The starting design is an 87-residue minibinder that lays its second and third helices against the toxin CcdB from Devosia. Structures and outcomes alike are computed, so every statement here about binding is a prediction.

Target sequence: MARYDVRSSADGYLYVEVQADILDQLNTRVVIPLMSLDVAPVPAGRLNPIIRVADVPLSLVTQYLAAVRASTLGPVVGSVAHEQDRISLALDMLLKGY

Starting design: NSPEDRKKAQRLLNRLRRLIKNDKGLSKKEKEALRGLVKNMEIAFKKGDKANLRMYAKVFIRYAAEKGSDTVPAFREIAEEVVRLAQ

Folding the sequences together gives this model.
């Protein structure tokens, strides 16, 4: 389990893990859903970057950030580690407003 | 989507699961990823979530192709039919 892994989930959505790897001993994970552009909220600038998974564009819906039990996450279906700077800026916007 | 469409979609999704099981070009972890995406498609179909269903089908097909699956043409045909049944 690694930060920026894209996981499937039993609830039927894809999630990006955004929790630091040093915290892998916890039984919870902090995740952000990735959603189709057709059903995602209207993207709000740096808050909602468009992230590609297997070359498919998805909205990172940062304001839906949630903690889930690690046991509810499904298989890794990709990684978005190469987008870490954009994801960090989205988290900053959510949490700091800058 | 009619009761007949839901039954047909379930049969197609189960066919995807069998093809994943029998694929010779994918690792065990890659097969697990594809099975997870089939479950995402199944849930999206049952919820009537057409946009996410189409997205999961695209991710499924492209993932299999990127990882060197032997079965991509069959995967594409079946996944696209599931999407069509939801329209």
């Amino acid at each position: 389990m690694a930060r920026y892994d894209v996981r499937s989930s039993a609830d039927g959505y894809l999630y990006v893990e955004v929790q630091a790897d040093i915290l892998d001993q916890l039984n919870t994970r902090v995740v952000i859903p990735l959603m189709s552009l057709d059903v995602a909220p209207v993207p709000a600038g740096r808050l909602n970057p468009i992230i590609r998974v297997a070359d498919v564009p998805l909205s990172l819906v940062t304001q839906y950030l949630a903690a889930v039990r690690a046991s509810t996450l499904g298989p890794v279906v990709g990684s978005v580690a190469h987008e870490q700077d954009r994801i960090s800026l989205a988290l900053d916007m959510l949490l700091k407003g800058y | 989507n009619s009761p007949e469409d839901r039954k047909k979609a379930q049969r197609l999704l189960n066919r995807l699961r069998r093809l994943i099981k029998n694929d010779k070009g994918l690792s065990k972890k890659e097969k697990e990823a594809l099975r997870g995406l089939v479950k995402n498609m199944e849930i999206a179909f049952k919820k009537g979530d057409k946009a996410n269903l189409r997205m999961y089908a695209k991710v499924f097909i492209r993932y299999a192709a990127e990882k060197g699956s032997d079965t991509v043409p069959a995967f594409r045909e079946i996944a696209e039919e599931v999407v069509r049944l939801a329209q």

On helix 2, Ala33 and Leu37 rest against the target's Val77, while Asn40, Ile43 and Lys47 meet the target loop carrying Asp11 and Gly12. On helix 3, Tyr56 reaches the target's Gly12 and Leu14, and Met55, Val59 and Tyr63 cover its strand residues Leu58, Val56 and Val77, respectively. Arg54 and Arg62 form salt bridges with the target's Asp38 and Asp55. This design is the current lead at the outset.

Trial 1 makes the substitution Tyr63Lys, and predicted affinity is higher. The tyrosine on helix 3 lies against the target's Val77. The lysine hydrogen-bonds to that residue's backbone and touches the target's Ala54, which the binder's Glu66 lets go. A flexible chain with a polar tip seems to suit this exposed strand backbone. The variant becomes the current lead.

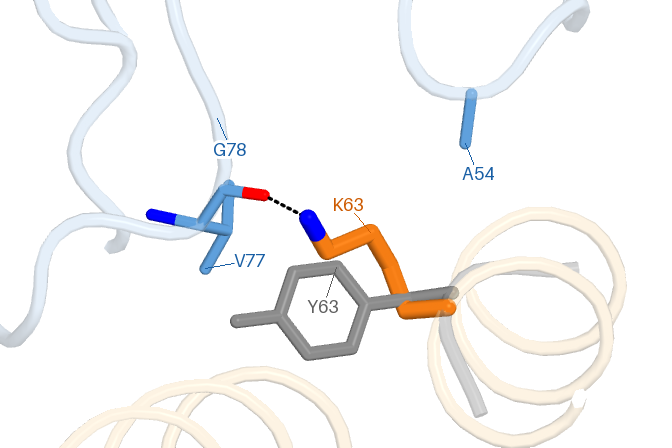
Tyr63Lys beside the target's Ala54, Val77 and Gly78, with the old side chain in gray, the new one in orange and target residues in blue. Throughout, dashed lines are the polar contacts of just the one model drawn; the text follows the consensus of the predictions, so the two can differ.

Trial 2 introduces Met55Ser/Lys58Glu on helix 3, and predicted affinity is much higher. Met55 contacts the target's Ser36 and Leu58, whereas the smaller serine gives up Leu58 and hydrogen-bonds to Ser36. Glu58 settles against the target's Val56, which the lysine only grazes. Elsewhere, the binder's Leu37 gains the target's Leu14, and Asn40 gains contact with Ser8 and a hydrogen bond to the Gly12 backbone as Tyr56 leaves Gly12. The binder may be seating itself better as a whole, though neither substitution can be credited alone. Both are carried forward.

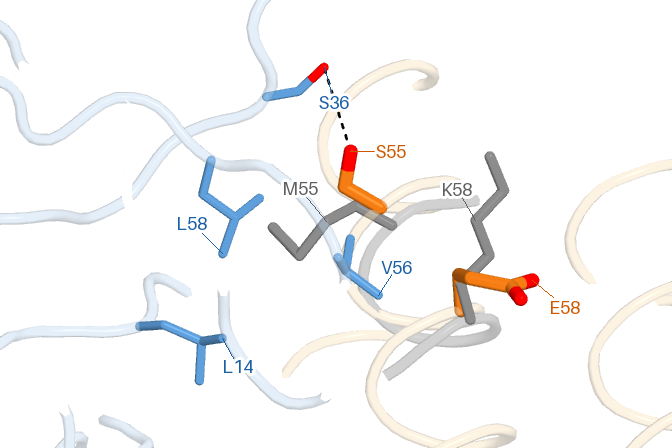
Met55Ser/Lys58Glu with the target's Leu14, Ser36, Val56 and Leu58.

With Lys47Ser/Tyr56Phe in trial 3, predicted affinity is much lower than for the current lead. Serine at the end of helix 2 loses the lysine's hydrogen bond to the target's Asp11 backbone. Phenylalanine keeps the ring against the target's Tyr13 and Leu14, but lacks the hydroxyl that bonds to the backbone of Leu14 and Leu34. Either polar loss could be responsible, and the pair is dropped.

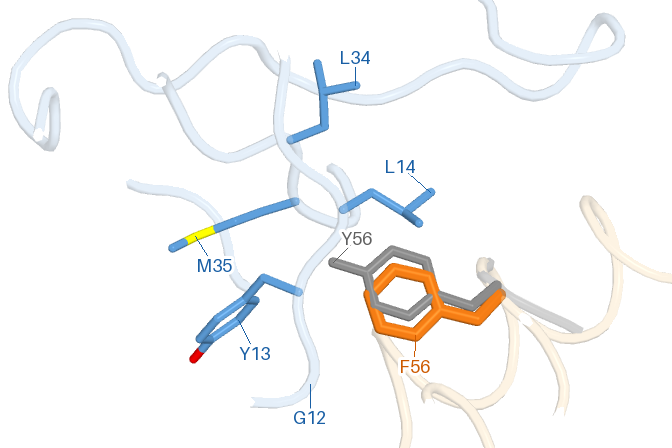
Tyr56Phe with the target's Gly12, Tyr13, Leu14, Leu34 and Met35.

Trial 4, Tyr56Asn/Val59Leu, gives much lower predicted affinity. Leucine extends the valine's contact with the target's Val56 to include Leu14 and Val53. Asparagine, however, only brushes the target's Gly12 and Leu14, and the binder's Asn52 shifts from the target's Ser36 toward Gly12 and Tyr13. The extra hydrophobic contact apparently cannot offset the missing tyrosine, although the leucine may have a cost of its own. The current lead stays.

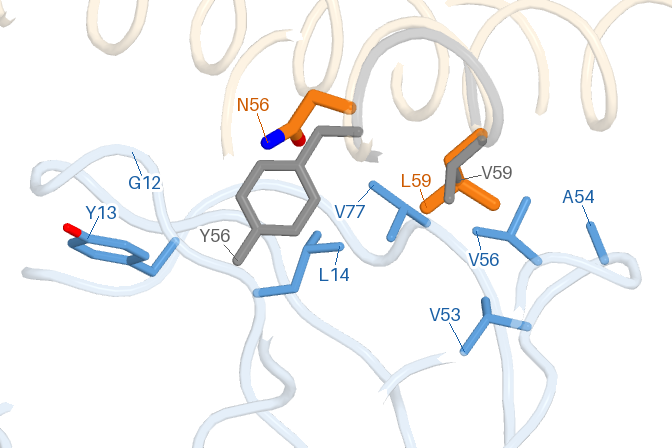
Tyr56Asn/Val59Leu with the target's Gly12, Tyr13, Leu14, Val53, Val56 and Val77.

Predicted affinity is lower for Asn52Ser, in trial 5. This asparagine on helix 3 hydrogen-bonds to the backbone of the target's Ser36, while serine sits only loosely by Ser36 and Val39. The binder's Asn40 also loses its bond to the target's Gly12. Serine is polar but probably too short to stand in for the amide, so Asn52 is kept.

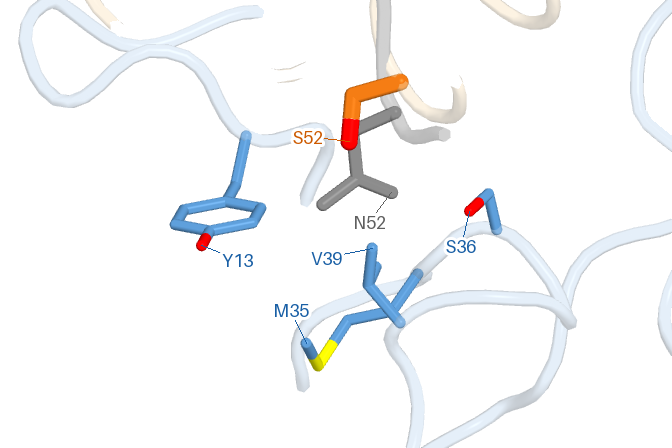
Asn52Ser with the target's Tyr13, Met35, Ser36 and Val39.

Trial 6 combines Asn40Ala/Val59Phe, and predicted affinity is much lower. In the current lead, Asn40 bonds to the backbone of the target's Gly12 and Tyr13, and Val59 fits against the target's Val56. The variant has no reliable modelled placement, so its contacts cannot be read. Removing the amide could release the target loop, and a phenyl ring could crowd the strands. Neither substitution is retained.

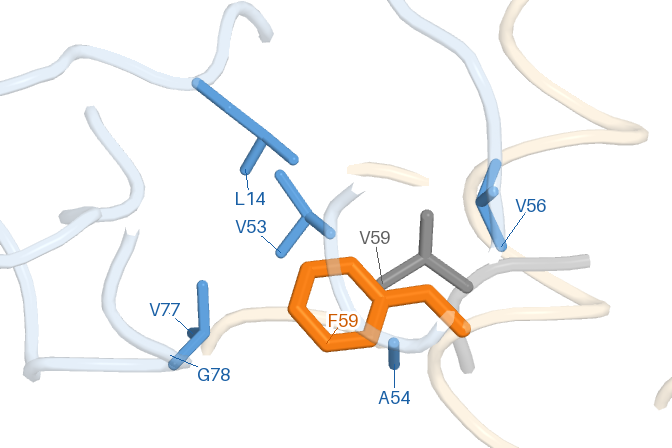
Val59Phe with the target's Leu14, Val53, Ala54, Val56 and Val77.

For Asn40Glu/Tyr56Ile, trial 7, predicted affinity comes out much lower. Glutamate keeps the asparagine's backbone bonds and adds the target's Ser9 and Ala10, but brings a negative charge close to its Asp11. Isoleucine loses the tyrosine's packing and hydrogen bonds and scarcely reaches the target's Gly12. Charge repulsion, the missing ring or both may outweigh the added bonds. The current lead is unchanged.

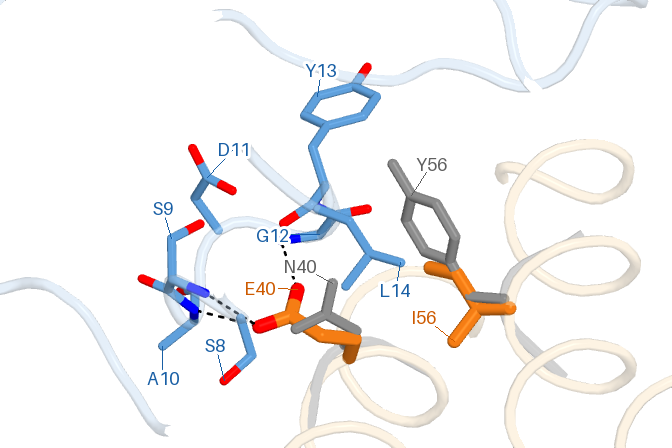
Asn40Glu/Tyr56Ile with the target's stretch from Ser8 to Leu14.

Trial 8 tests Lys47Arg/Glu58Thr, for which predicted affinity is lower. Arginine preserves the lysine's bond to the target's Asp11 backbone, and also lies against and hydrogen-bonds to its Tyr13. Threonine touches the target's Val56, as glutamate does. The binder's Leu37 and Asn40 lose some contacts, while Ala51 and Tyr56 gain others. These exchanges do not clearly explain the result, and the pair is set aside.

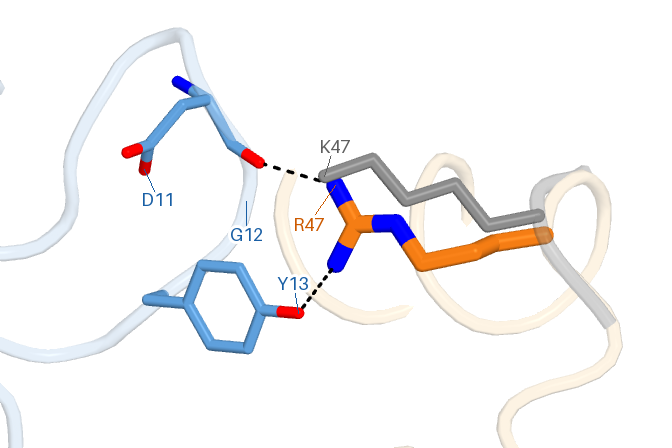
Lys47Arg with the target's Asp11, Gly12 and Tyr13.

In trial 9, Lys63Pro/Glu66Asp leaves predicted affinity much lower, and the complex cannot be modelled with confidence. Lys63 supplies the bond to the target's Val77 backbone, whereas Glu66 only skims its Ala54. Proline cannot make that bond and tends to break helices, so it is the likelier cause, though it is not tested alone. The variant is discarded.

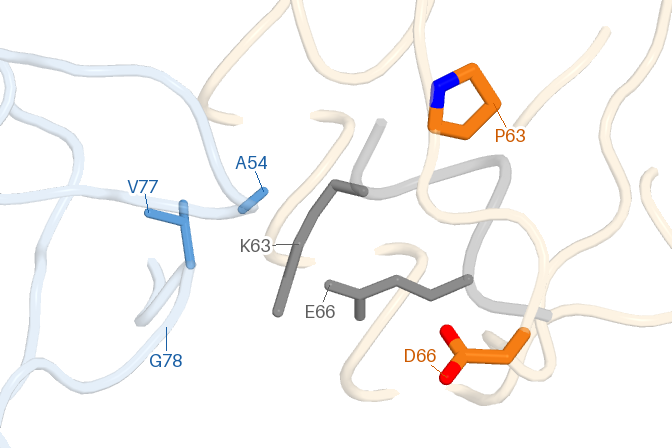
Lys63Pro/Glu66Asp laid onto the earlier design's pose, with the target's Ala54, Val77 and Gly78.

Trial 10 makes Arg62Leu/Lys63Leu, and predicted affinity is about the same. Leu62 gives up the salt bridge and backbone bond to the target's Asp55 and most of the contact with its Ala54 and Val56. Leu63 trades the bond to the target's Val77 for contact with Ala54. Removing Arg62 also removes a like charge near the target's Arg52, which may offset the losses. With no gain, the current lead stands.

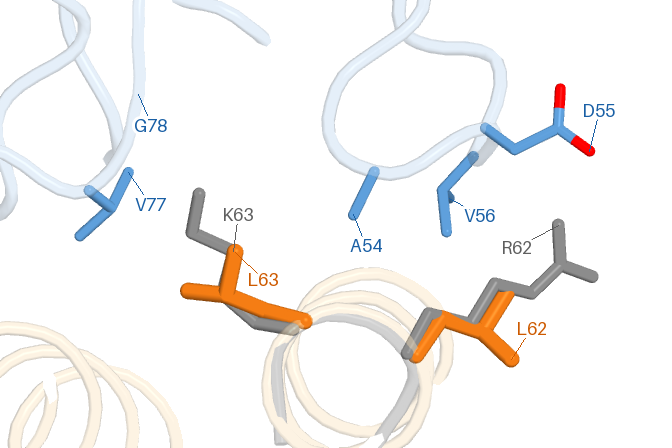
Arg62Leu/Lys63Leu with the target's Ala54, Asp55, Val56, Val77 and Gly78.

Ala51Thr, in trial 11, lowers predicted affinity. The alanine near the start of helix 3 touches the target's Val39, and threonine touches both Val39 and Asp38. The added contact brings no benefit, perhaps because a branched side chain fits poorly so close to this loop. Alanine stays.

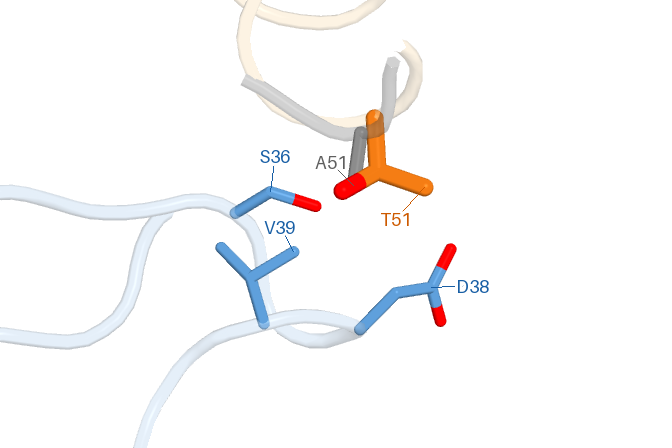
Ala51Thr with the target's Ser36, Asp38 and Val39.

Trial 12 is Glu58Val, and predicted affinity is much lower. Both side chains contact the target's Val56, and the only loss is the packing of the binder's Ser55 against the target's Ser36. That seems too little to explain the drop. Valine, like the threonine of trial 8, is uncharged and branches next to the backbone, which helices tolerate less well, so either property could matter. Glu58 is kept.

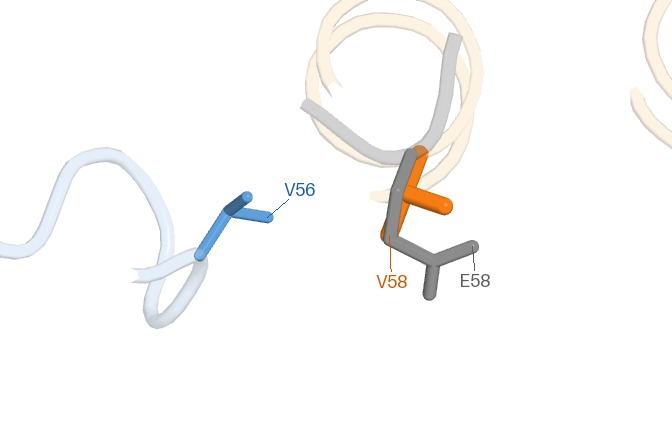
Glu58Val with the target's Val56.

Predicted affinity is much lower with Asp49Asn/Asn52Gln in trial 13. Position 49, in the loop between the contacting helices, goes from slight contact with the target's Tyr13 and Val39 to no stable contact. Gln52 lies against the target's Tyr13 instead of bonding to the Ser36 backbone, and the binder's Glu32, Leu37 and Asn40 lose contacts too. The longer amide may be misplaced, though the lost charge at 49 could contribute. The pair is not adopted.

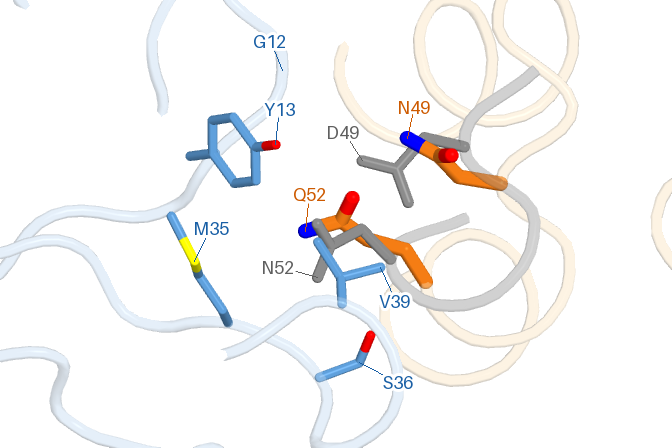
Asp49Asn/Asn52Gln with the target's Gly12, Tyr13, Met35, Ser36 and Val39.

Trial 14 brings in Lys47Arg/Val59Ile, and predicted affinity is higher. Arginine keeps the bond to the target's Asp11 backbone and adds packing against Tyr13. Isoleucine retains the target's Val56 and reaches Val53, plausibly filling this hydrophobic patch better. As in trial 8, the binder's Leu37 and Asn40 shed some contacts, Ala51 gains the target's Asp38, and Tyr56 bonds to the Gly12 backbone. The opposite outcomes of those two trials suggest that the partner of Lys47Arg matters, but neither isolates a substitution. This variant becomes the current lead.

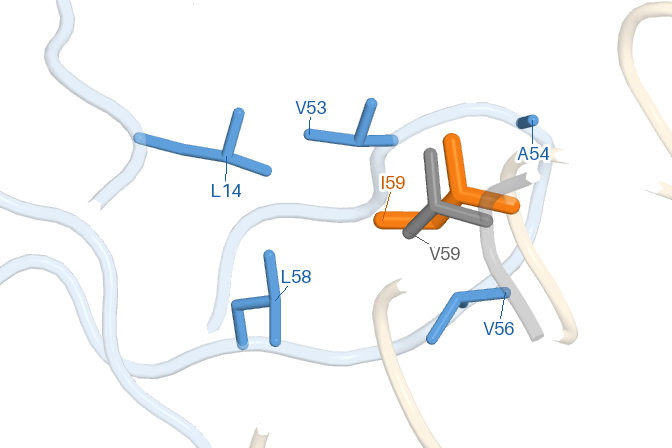
Val59Ile with the target's Leu14, Val53, Ala54, Val56 and Leu58.

Under Ala51Gly/Glu66Gln, trial 15, predicted affinity is essentially unchanged. Glycine gives up the alanine's contact with the target's Asp38 but bonds to its Ser36 through the binder backbone. Glutamine is as marginal beside the target's Ala54 as glutamate. The changes at 51 may balance out, and the current lead stays.

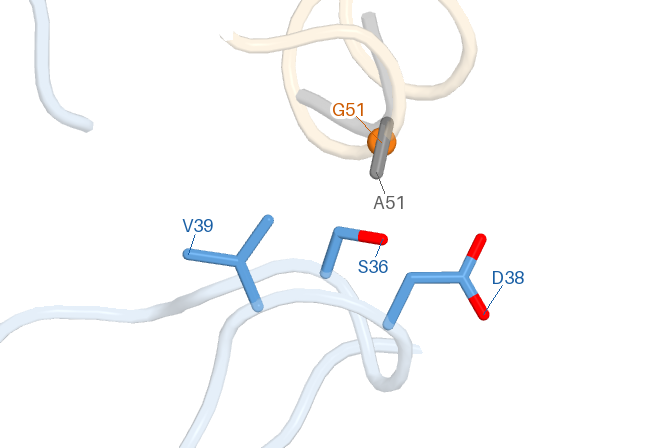
Ala51Gly with the target's Ser36, Asp38 and Val39.

Trial 16 takes Ala51Gly alone, and predicted affinity again holds level. Here the glycine only skims the target's Ser36, Asp38 and Val39, without the backbone bond. The alanine's methyl therefore seems to contribute little, and so, by comparison with trial 15, does the charge at 66. The substitution is not carried forward.

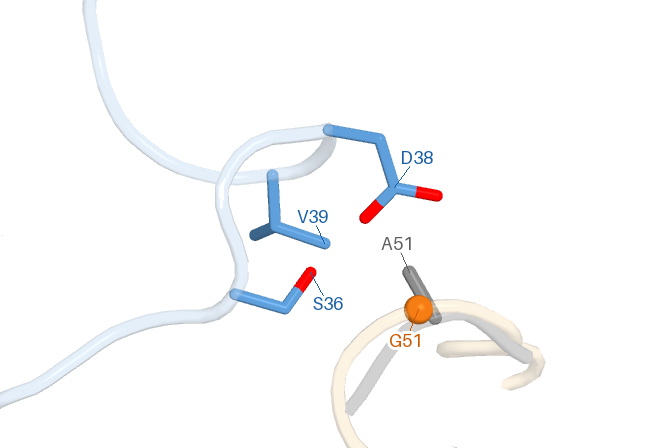
Ala51Gly on its own, with the target's Ser36, Asp38 and Val39.

Arg35Thr/Asn52Phe in trial 17 yields lower predicted affinity. Position 35 on helix 2 makes no lasting target contact with either residue. Phe52 spreads over the target's Tyr13, Met35, Ser36 and Val39, but loses the Ser36 backbone bond, and the binder's Arg47 comes off Tyr13. Broad packing seems a poor exchange for that bond, though threonine could also weaken helix 2. The current lead is retained.

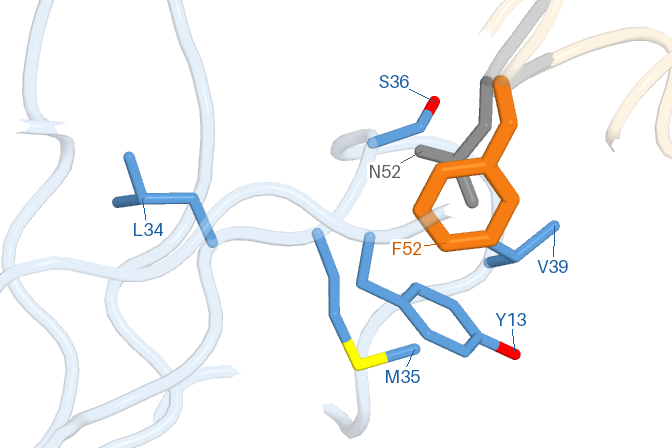
Asn52Phe with the target's Tyr13, Leu34, Met35, Ser36 and Val39.

Trial 18 makes Tyr56Ala, and predicted affinity is lower. The tyrosine bonds to the target's Gly12 backbone and rests against Leu14, while alanine does neither. The binder's Asn40 also loses its bond to Gly12. This single substitution shows that the tyrosine matters in the model, probably by both filling space and anchoring the target loop. Tyr56 stays.

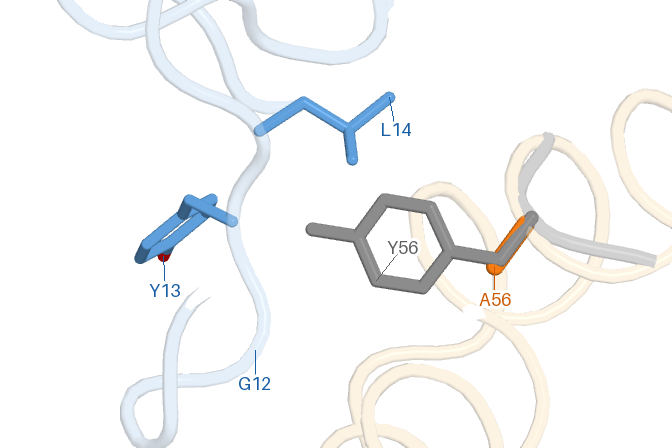
Tyr56Ala with the target's Gly12, Tyr13 and Leu14.

The best design is that of trial 14, carrying Lys47Arg/Met55Ser/Lys58Glu/Val59Ile/Tyr63Lys. Its predicted affinity is much higher than that of the starting design, and its interface is modelled with confidence.

Final design: NSPEDRKKAQRLLNRLRRLIKNDKGLSKKEKEALRGLVKNMEIAFKRGDKANLRSYAEIFIRKAAEKGSDTVPAFREIAEEVVRLAQ

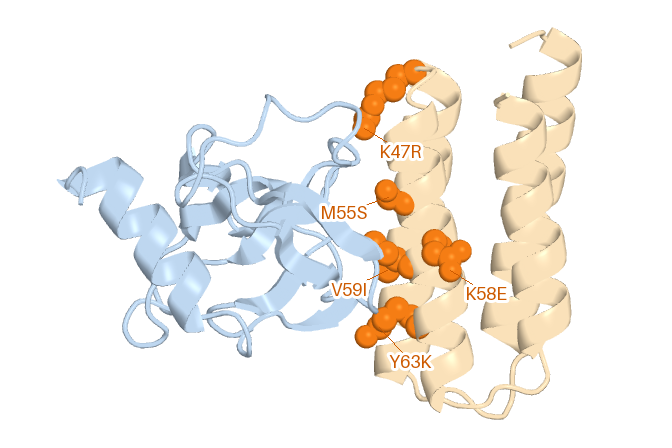
The whole final complex, with the target in pale blue, the binder in pale orange and side chains that differ from the start as orange spheres.

Against this target, the predictions favor polar side chains that reach exposed backbone, set around a closely fitted hydrophobic patch. The best-supported binder positions are Tyr56, against the target's Gly12 and Leu14, and Asn52, bonded to its Ser36 backbone. Every variant replacing either has lower predicted affinity. Asn40 and a long basic residue at 47 hold the target's Asp11–Tyr13 loop, though they are tested only in pairs. A medium aliphatic residue at 59, isoleucine in the best design, covers the target's Val53 and Val56, while Ala33 and Leu37 cover its Val77.

The predictions also favor glutamate at 58 together with serine at 55, although that serine keeps no steady contact in the final model, as well as alanine or glycine at 51 and lysine over tyrosine at 63. The polar bonds of Arg62 and Lys63 can be given up together at little predicted cost. They disfavor threonine at 51 and valine at 58 and, on the weaker evidence of paired substitutions, an acid near the target's Asp11, a large aromatic at 59 and proline in helix 3.